# Mutating a nanobody against a histidine kinase

The target is a histidine kinase from Betaproteobacteria, possibly a single domain of it.

Target sequence: MAIGFYCNREVVITEPGTNVLEAAQLMRQYHVGTLVVAEKVDGIVRPKGIVTDRDLVLGVMAADLKPDTILVSDIMPDSLYTVRDEESVSETMRIMRSHGVRRILVVDWQGGLQGIVSVDDLIALLTEEMQELAKLIAREQERERATRK

Starting nanobody, numbered sequentially along the chain: DVQLVESGGGLVQPGGSLRLSCAYSGSIIRLQTTDWYRQAPGKERELVAGIETGETGYADSTNYADSVKGRFTISRDSAKNTVYLQMNSLKPEDTAVYYCNALISLKSVWILYWGQGTQVTVSS

The two are predicted to dock like this:
Amino acid sequence: MAIGFYCNREVVITEPGTNVLEAAQLMRQYHVGTLVVAEKVDGIVRPKGIVTDRDLVLGVMAADLKPDTILVSDIMPDSLYTVRDEESVSETMRIMRSHGVRRILVVDWQGGLQGIVSVDDLIALLTEEMQELAKLIAREQERERATRK
Amino acid sequence: DVQLVESGGGLVQPGGSLRLSCAYSGSIIRLQTTDWYRQAPGKERELVAGIETGETGYADSTNYADSVKGRFTISRDSAKNTVYLQMNSLKPEDTAVYYCNALISLKSVWILYWGQGTQVTVSS
Repeated sequence: MAIGFYCNREVVITEPGTNVLEAAQLMRQYHVGTLVVAEKVDGIVRPKGIVTDRDLVLGVMAADLKPDTILVSDIMPDSLYTVRDEESVSETMRIMRSHGVRRILVVDWQGGLQGIVSVDDLIALLTEEMQELAKLIAREQERERATRK
Repeated sequence: DVQLVESGGGLVQPGGSLRLSCAYSGSIIRLQTTDWYRQAPGKERELVAGIETGETGYADSTNYADSVKGRFTISRDSAKNTVYLQMNSLKPEDTAVYYCNALISLKSVWILYWGQGTQVTVSS
């Protein structure tokens, strides 16, 4: 199954020039712990990075820096990991594990942002599949009991 | 919160017409782009049509996939925060789930939304 079907349908995006105070306010306002940092070029939203609430804590608060003087581009991790929207869920998990990332961006063939996938999203997906298997087992047991004398 | 809702799909005979709607709820500053994608069974998701909102005093910019030029028309109603895809002269190969994808500007942030998809089936 392609990862593009399971990525988050709402992505909150900010610019590299957004300061950390604004980023924290956006996270609070939109109830997210992650912002995608991107630029729009020729109609395509090209991702530059991800910044998390943990990055704000560790990179700014813990360093005793003033958040309105620090840009998200100053503190976001310098590595950006992406997968194509046709990539499988299984391969996406393998890539995330191999790079040690809890989130990965989903892009199209032009590098345009399509969504974001987190470990939490993948756990929720797998939990639903396990529940369907449990219902199958319960249904089989129900049928067997109904056919007994 | 901003939500994006597709509607207008259904079953239609070849040569028929449908109009898909992509509507936004909530407070927004500017709808920047809206694209319609489709995905047929066993195929990759493909761009069908897109509209980019023009700056004040300038017309919107539209684009279409070659396979739909002349048959499909994308348009925007800014008063209703809705983008329409008018599909005429429908063919069996237009059968797919249609998704809208929107980029919305808010005060200091963009939000990228995907709709849940609406089924279009063209069969006799």

None of these binders has been made or assayed, so every structure and binding effect is a prediction.

1. Does the nanobody mutation set T33S, S105G and V109A improve binding, or is it a liability? Prediction: It improves binding, and this variant replaces the starting design as the reference. In CDR3, binder Val109 lies against target Leu26 and Tyr30, whereas the smaller Ala109 sits against target Thr14 and Leu26. In CDR1, binder Thr33 only grazes target Lys40, but Ser33 hydrogen-bonds to it. Binder residue 105 has no lasting contact in either form. Elsewhere, binder Asp35 and Glu44 gain salt bridges to target Lys40 and Arg84, respectively, while binder Tyr113 and Trp114 lose hydrogen bonds to target Glu10 and Arg9. The smaller side chains may let the nanobody settle differently, but no single mutation can take the credit.

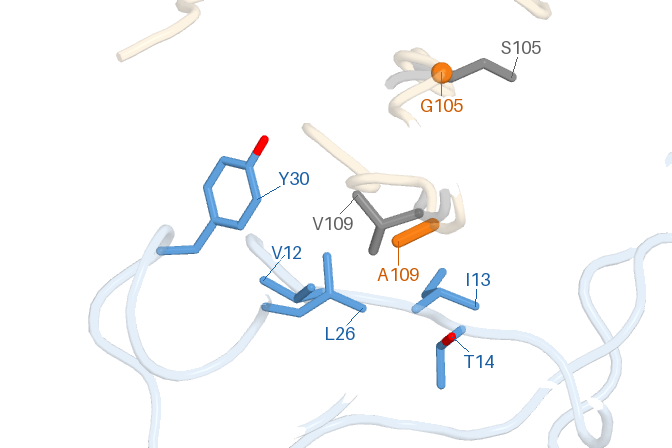
V109A and S105G are shown with target Thr14, Leu26 and Tyr30, with old side chains in gray, new ones in orange and target residues in blue. The close-ups each come from a single predicted structure, whose polar contacts are dashed; only those that persist from model to model count as bonds in the text.

2. True or false: the variant with E52D, W110F and Y113L is expected to bind less tightly than the reference. Prediction: True, it binds less tightly, and the reference stays. In the reference, binder Trp110 in CDR3 pairs its backbone with target Ile13 and rests against target Ile13, Glu15 and Ala38. Binder Tyr113 leans on target Glu10, while binder Glu52 in CDR2 only brushes target Lys40 and Gly43. The variant cannot be placed reliably, so its contacts are unknown. Shrinking two aromatic side chains plausibly removes useful packing surface.

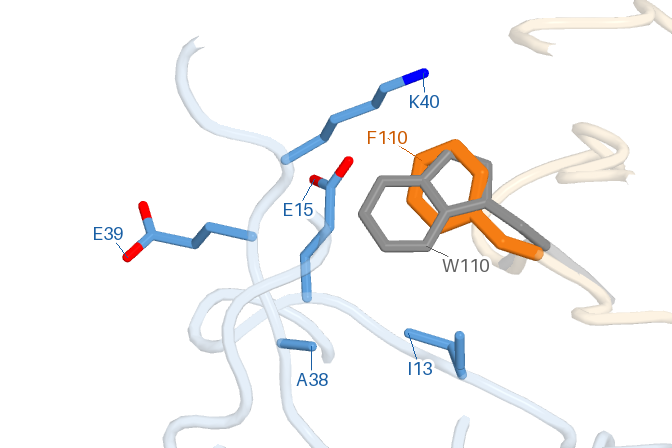
W110F is shown with target Ile13, Glu15 and Ala38.

3. Should the variant with S33F, L103Y and L112S be considered a downgrade from the reference? Prediction: No, it is an upgrade and becomes the reference. Binder Phe33 trades the serine's hydrogen bond to target Lys40 for packing against Lys40 and Val45. In CDR3, binder Leu103 touches target Lys40, whereas Tyr103 covers the nonpolar target residues Ile13 and Val45. Binder residue 112 keeps its backbone hydrogen bond to target Val11, and binder Leu106 loses contact with target Tyr30. The new rings offer a tempting explanation, but this comparison cannot separate their effect from the serine's.

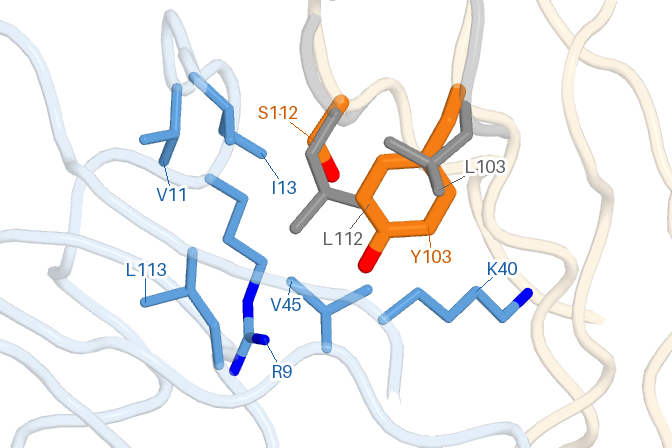
L112S and L103Y are shown with target Val11, Ile13, Lys40 and Val45.

4. How does A109L with S112K rate: helps, hurts, or neutral? Prediction: It hurts badly, and neither mutation is kept. In the reference, binder Ala109 fits against target Leu26, and binder Ser112 pairs with the backbone of target Val11. The variant has no dependable binding geometry. Both mutations add bulk where CDR3 runs close along the target, so crowding at either site is a reasonable guess.

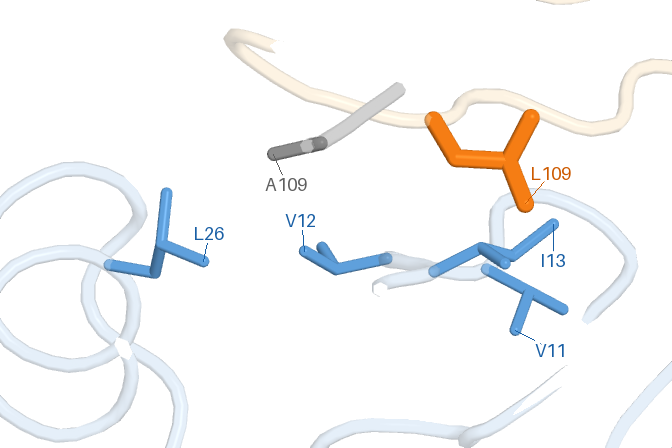
A109L is shown near target Val12, Ile13 and Leu26, with the variant superimposed on the reference pose.

5. Is the predicted effect of F33S with Y103L on affinity positive, negative, or null? Prediction: Roughly null, so the reference keeps Phe33 and Tyr103. Binder Ser33 recovers its hydrogen bond to target Lys40 in place of the ring's packing. Binder Leu103 only skims target Ile13, Lys40 and Val45, giving up the tyrosine's firmer contact. This variant is simply variant 1 plus L112S, so the gain in variant 3 appears to come mainly from Ser112. The contacts do not explain why, since leucine makes the same backbone bond.

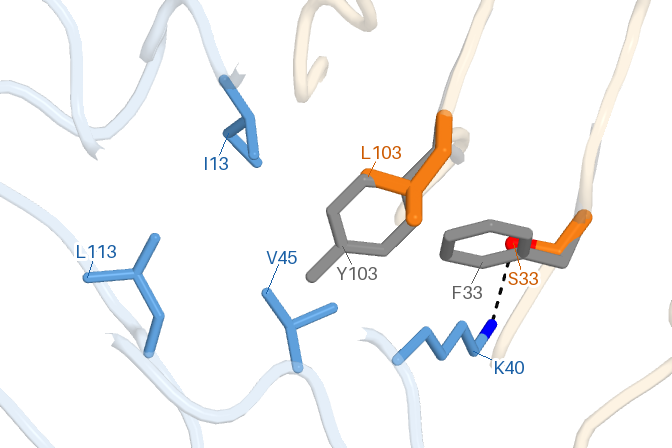
Y103L and F33S are shown with target Ile13, Lys40 and Val45.

6. Does F33D with A109L improve binding, or is it a liability? Prediction: It is a serious liability, and the reference stands. Binder Phe33 lies on target Lys40 and Val45 in the reference, with binder Ala109 on target Leu26, but no trustworthy complex emerges for the variant. An aspartate might seem a natural partner for the lysine, yet it offers little nonpolar surface and adds a charge near binder Asp35. A109L is also suspect, because it recurs from variant 4.

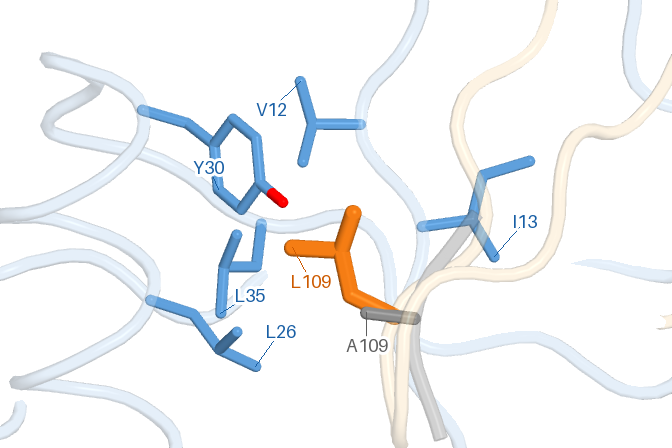
A109L is shown with target Val12, Leu26, Tyr30 and Leu35.

7. True or false: the variant with F33W and I111T is expected to bind less tightly than the reference. Prediction: True, much less tightly, and it is set aside. In the reference, binder Ile111 in CDR3 presses against target Tyr30, and binder Phe33 against target Lys40 and Val45. The variant's position is too uncertain to assign contacts. A smaller, polar threonine probably suits the target's aromatic ring less well, although tryptophan could also be too large at binder position 33.

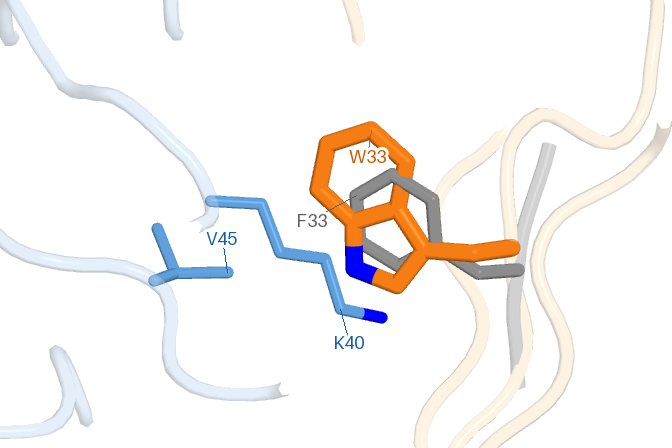
F33W is shown with target Lys40 and Val45.

8. Should the variant with S108G, W110K and S112L count as a downgrade? Prediction: Yes, a steep downgrade, and the reference is unchanged. The original binder residues all hold CDR3 along one stretch of the target: Ser108, Trp110 and Ser112 make backbone hydrogen bonds to target Thr14, Ile13 and Val11, respectively. The variant finds no convincing placement. It removes the tryptophan ring from target Ile13 and undoes the apparently useful L112S, and either could contribute.

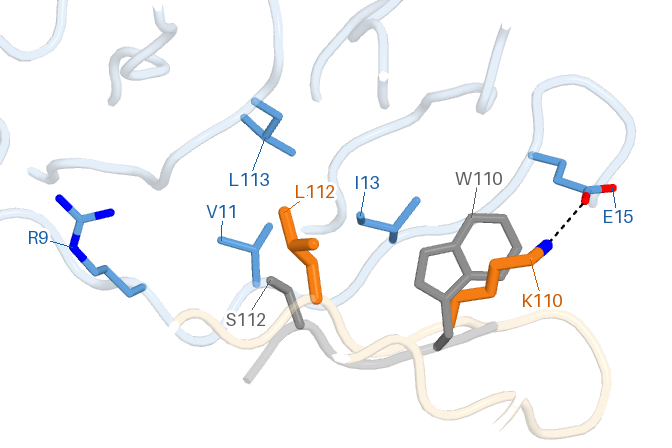
S112L and W110K are shown with target Val11, Ile13 and Glu15.

9. How does S108G with A109G rate: helps, hurts, or neutral? Prediction: It helps, and this variant becomes the reference. Binder Gly108 keeps the backbone hydrogen bond to target Thr14 and adds one to target Thr18. Binder Gly109 makes only glancing contact with target Leu26, where alanine packs. However, binder Leu106 now lies against target Leu26 and Tyr30, and binder Ile111 reaches target Val12. Glycine permits backbone angles that other residues resist, so the pair may let the loop turn in a way that seats its neighbors better.

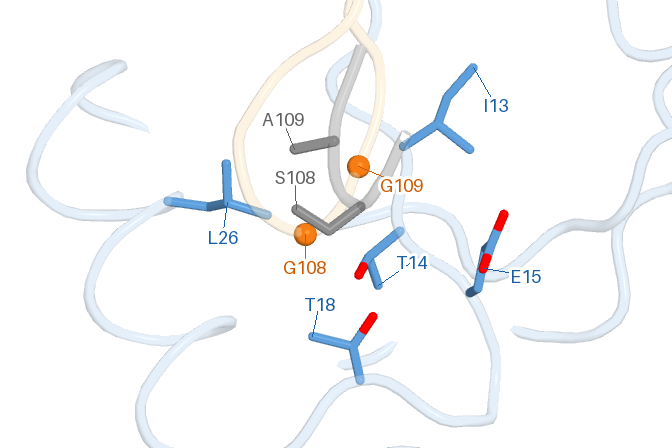
S108G and A109G are shown with target Thr14, Thr18 and Leu26.

10. Is the predicted effect of K107P, W110K and S112L on affinity positive, negative, or null? Prediction: Strongly negative, and none is carried forward. In the reference, binder Lys107 hardly meets the target, binder Trp110 spreads over target Ile13, Glu15, Glu39 and Val45, and binder Ser112 pairs with target Val11. No reliable complex is obtained for the variant. Proline may constrain the loop, but the W110K and S112L pair shared with variant 8 is the simpler explanation.

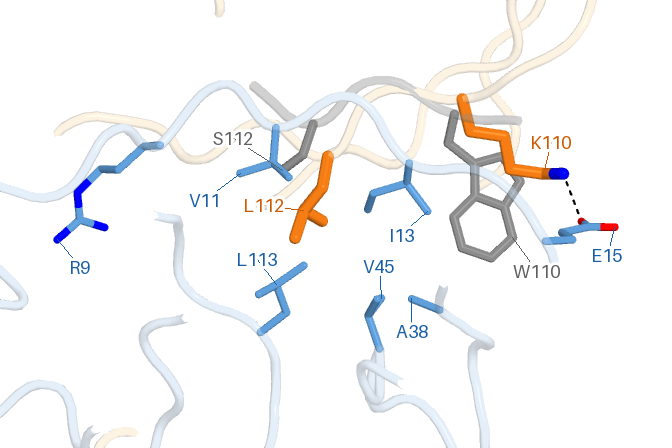
W110K and S112L are shown with target Val11, Ile13, Glu15 and Val45.

11. Does F33Y with T34S improve binding, or is it a liability? Prediction: It improves binding, and both mutations enter the reference. Binder Tyr33 keeps the phenylalanine's contact with target Lys40 but not with Val45. Binder Ser34 just brushes that lysine, whereas Thr34 has no lasting contact. Elsewhere, binder framework residue Asn63 meets target Gly43, and the backbones of binder Leu106 and Gly109 hydrogen-bond to target Tyr30. In exchange, binder Leu106 loses its packing and binder Gly108 its bond to target Thr18. The benefit may come from this wider adjustment, since the local contacts do not account for it.

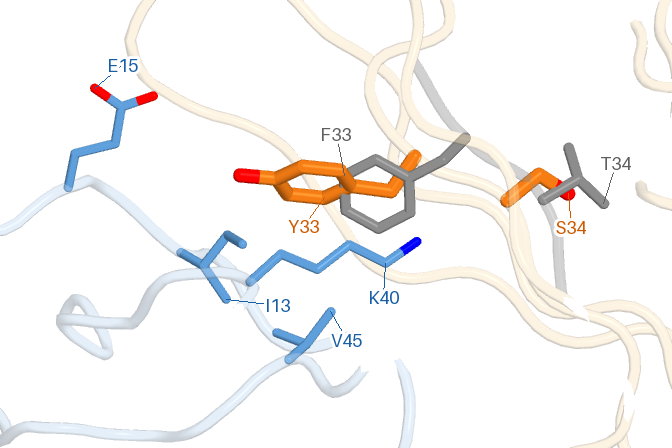
F33Y and T34S are shown with target Lys40 and Val45.

12. True or false: the variant with E52D, T56D and W110K is expected to bind less tightly than the reference. Prediction: True, by a wide margin, so the reference stays. Binder Lys110 retains the tryptophan's backbone bond and contact with target Ile13, and replaces packing against target Glu15 with a salt bridge. In CDR2, binder residue 52 still only grazes target Lys40, and binder residue 56 makes no lasting contact before or after. The contacts of binder Asn63 with target Gly43, binder Leu106 with target Tyr30 and binder Ile111 with target Glu10 disappear. A surface salt bridge competes with water and probably cannot make up for a broad, rigid ring.

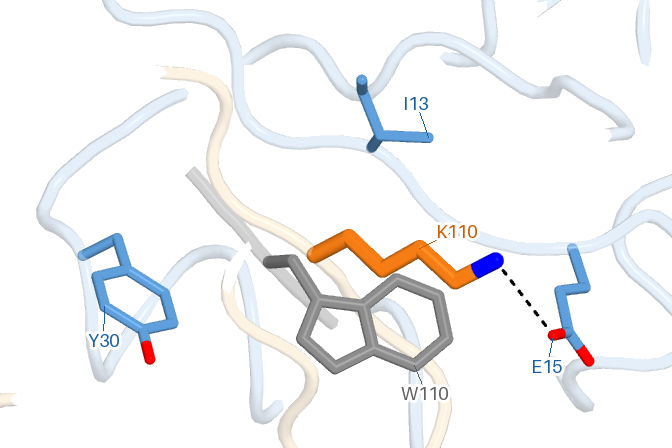
W110K is shown with target Ile13, Glu15 and Tyr30.

13. Should the variant with K107R and W110K be considered a downgrade? Prediction: Yes, a large one, and it is discarded. Binder Lys107 has no persistent contact in the reference, while binder Trp110 lies on target Ile13 and Glu15. The variant cannot be positioned with confidence. Because arginine preserves the charge at an uninvolved site, loss of the tryptophan is the likelier cause.

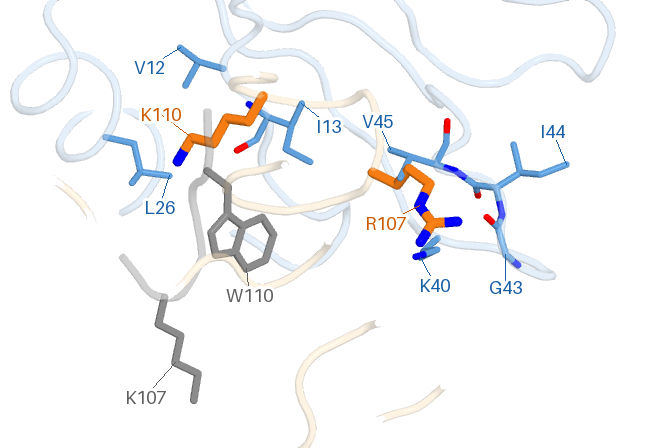
W110K and K107R are shown near target Ile13, Leu26 and Lys40, with the variant overlaid on the reference pose.

14. How does E52D with W110K rate: helps, hurts, or neutral? Prediction: It hurts greatly, and the reference holds. Binder Asp52 loses the glutamate's faint contact with target Lys40. Binder Lys110 keeps the backbone bond to target Ile13 and forms a salt bridge with target Glu15, but no longer packs against Ile13. Binder Leu106 again loses its bond to target Tyr30, and binder Ile111 its contact with target Glu10. W110K never appears alone, but every variant carrying it fares far worse, which strongly suggests that the ring matters.

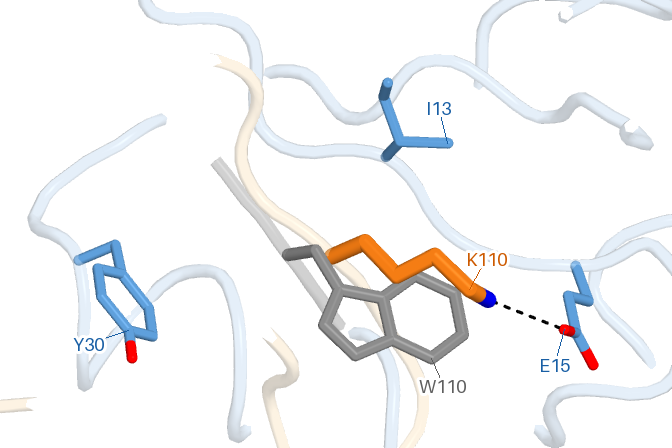
W110K is shown beside target Ile13, Glu15 and Tyr30.

15. Is the predicted effect of Y33I, Y103W and G105A on affinity positive, negative, or null? Prediction: Sharply negative, and the reference is retained. Binder Ile33 still touches target Lys40, and binder Trp103 still covers target Ile13 and Val45. Binder Ala105 lacks the glycine's slight contact with target Tyr30. Although binder Glu44 and Leu106 gain packing, the salt bridge from binder Asp35 to target Lys40 is lost, along with the binder Asn63 contact and the binder Leu106 hydrogen bond. The reshaped side chains may disturb these interactions, but which mutation is responsible is unclear.

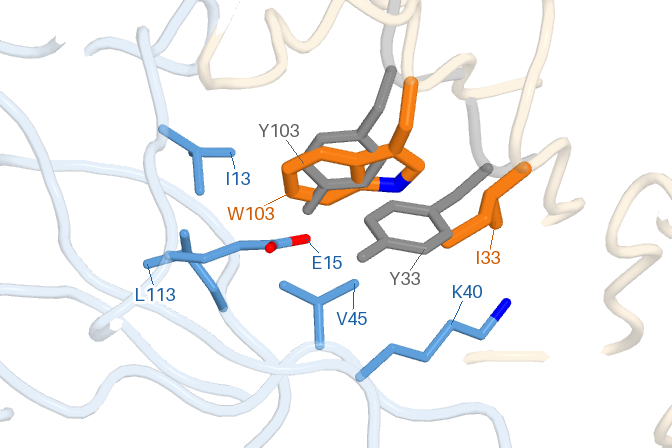
Y103W and Y33I are shown with target Ile13, Lys40 and Val45.

16. Does the combination of Y33F, E52L and I111Q improve binding, or is it a liability? Prediction: It is a major liability and is not adopted. In the reference, binder Ile111 nestles among target Glu10, Val12 and Tyr30, while binder Tyr33 rests on target Lys40 and binder Glu52 scarcely reaches it. The variant yields no credible binding arrangement. Binder Phe33 is tolerated in earlier references, so suspicion falls on the polar glutamine, echoing the threonine in variant 7. A contribution from E52L cannot be excluded.

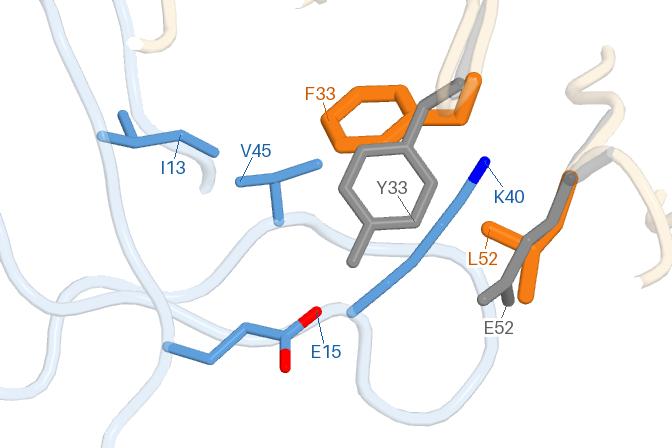
Y33F and E52L are shown near target Lys40 and Val45, with the variant placed on the reference pose.

The best design overall is variant 11, which has a confidently modelled interface and is predicted to bind far better than the start. It carries T33Y, T34S, L103Y, S105G, S108G, V109G and L112S.

Final sequence: DVQLVESGGGLVQPGGSLRLSCAYSGSIIRLQYSDWYRQAPGKERELVAGIETGETGYADSTNYADSVKGRFTISRDSAKNTVYLQMNSLKPEDTAVYYCNAYIGLKGGWISYWGQGTQVTVSS

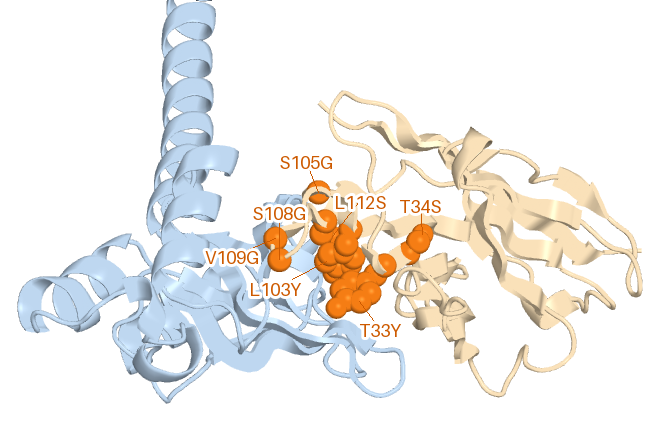
The whole final complex is shown with the target in pale blue, the binder in pale orange and side chains that differ from the start as orange spheres.

For this target, the predictions favor a CDR3 that runs alongside a target strand, with the backbones of binder residues 110 and 112 bonded to target Ile13 and Val11. They favor tryptophan at binder position 110, over target Ile13 and Glu15, and nonpolar isoleucine at binder position 111, against target Val12 and Tyr30. Around these anchors, the better binders have small residues: glycine at 105, 108 and 109, and serine at 112. Binder Tyr113 and Trp114 extend the packing to target Glu10, Arg9 and Gln114.

Outside CDR3, the favored design pairs binder Asp35 with target Lys40 and binder Glu44 with target Arg84. Tyrosines at binder positions 33 and 103 suit the patch formed by target Lys40, Ile13 and Val45, although rings there do not appear essential. The predictions disfavor replacing binder Trp110, even with a lysine that can form a salt bridge. They also argue against a polar residue at binder position 111, leucine at 109, and leucine or lysine at 112, with the caution that these lessons come mostly from mutations made in combination.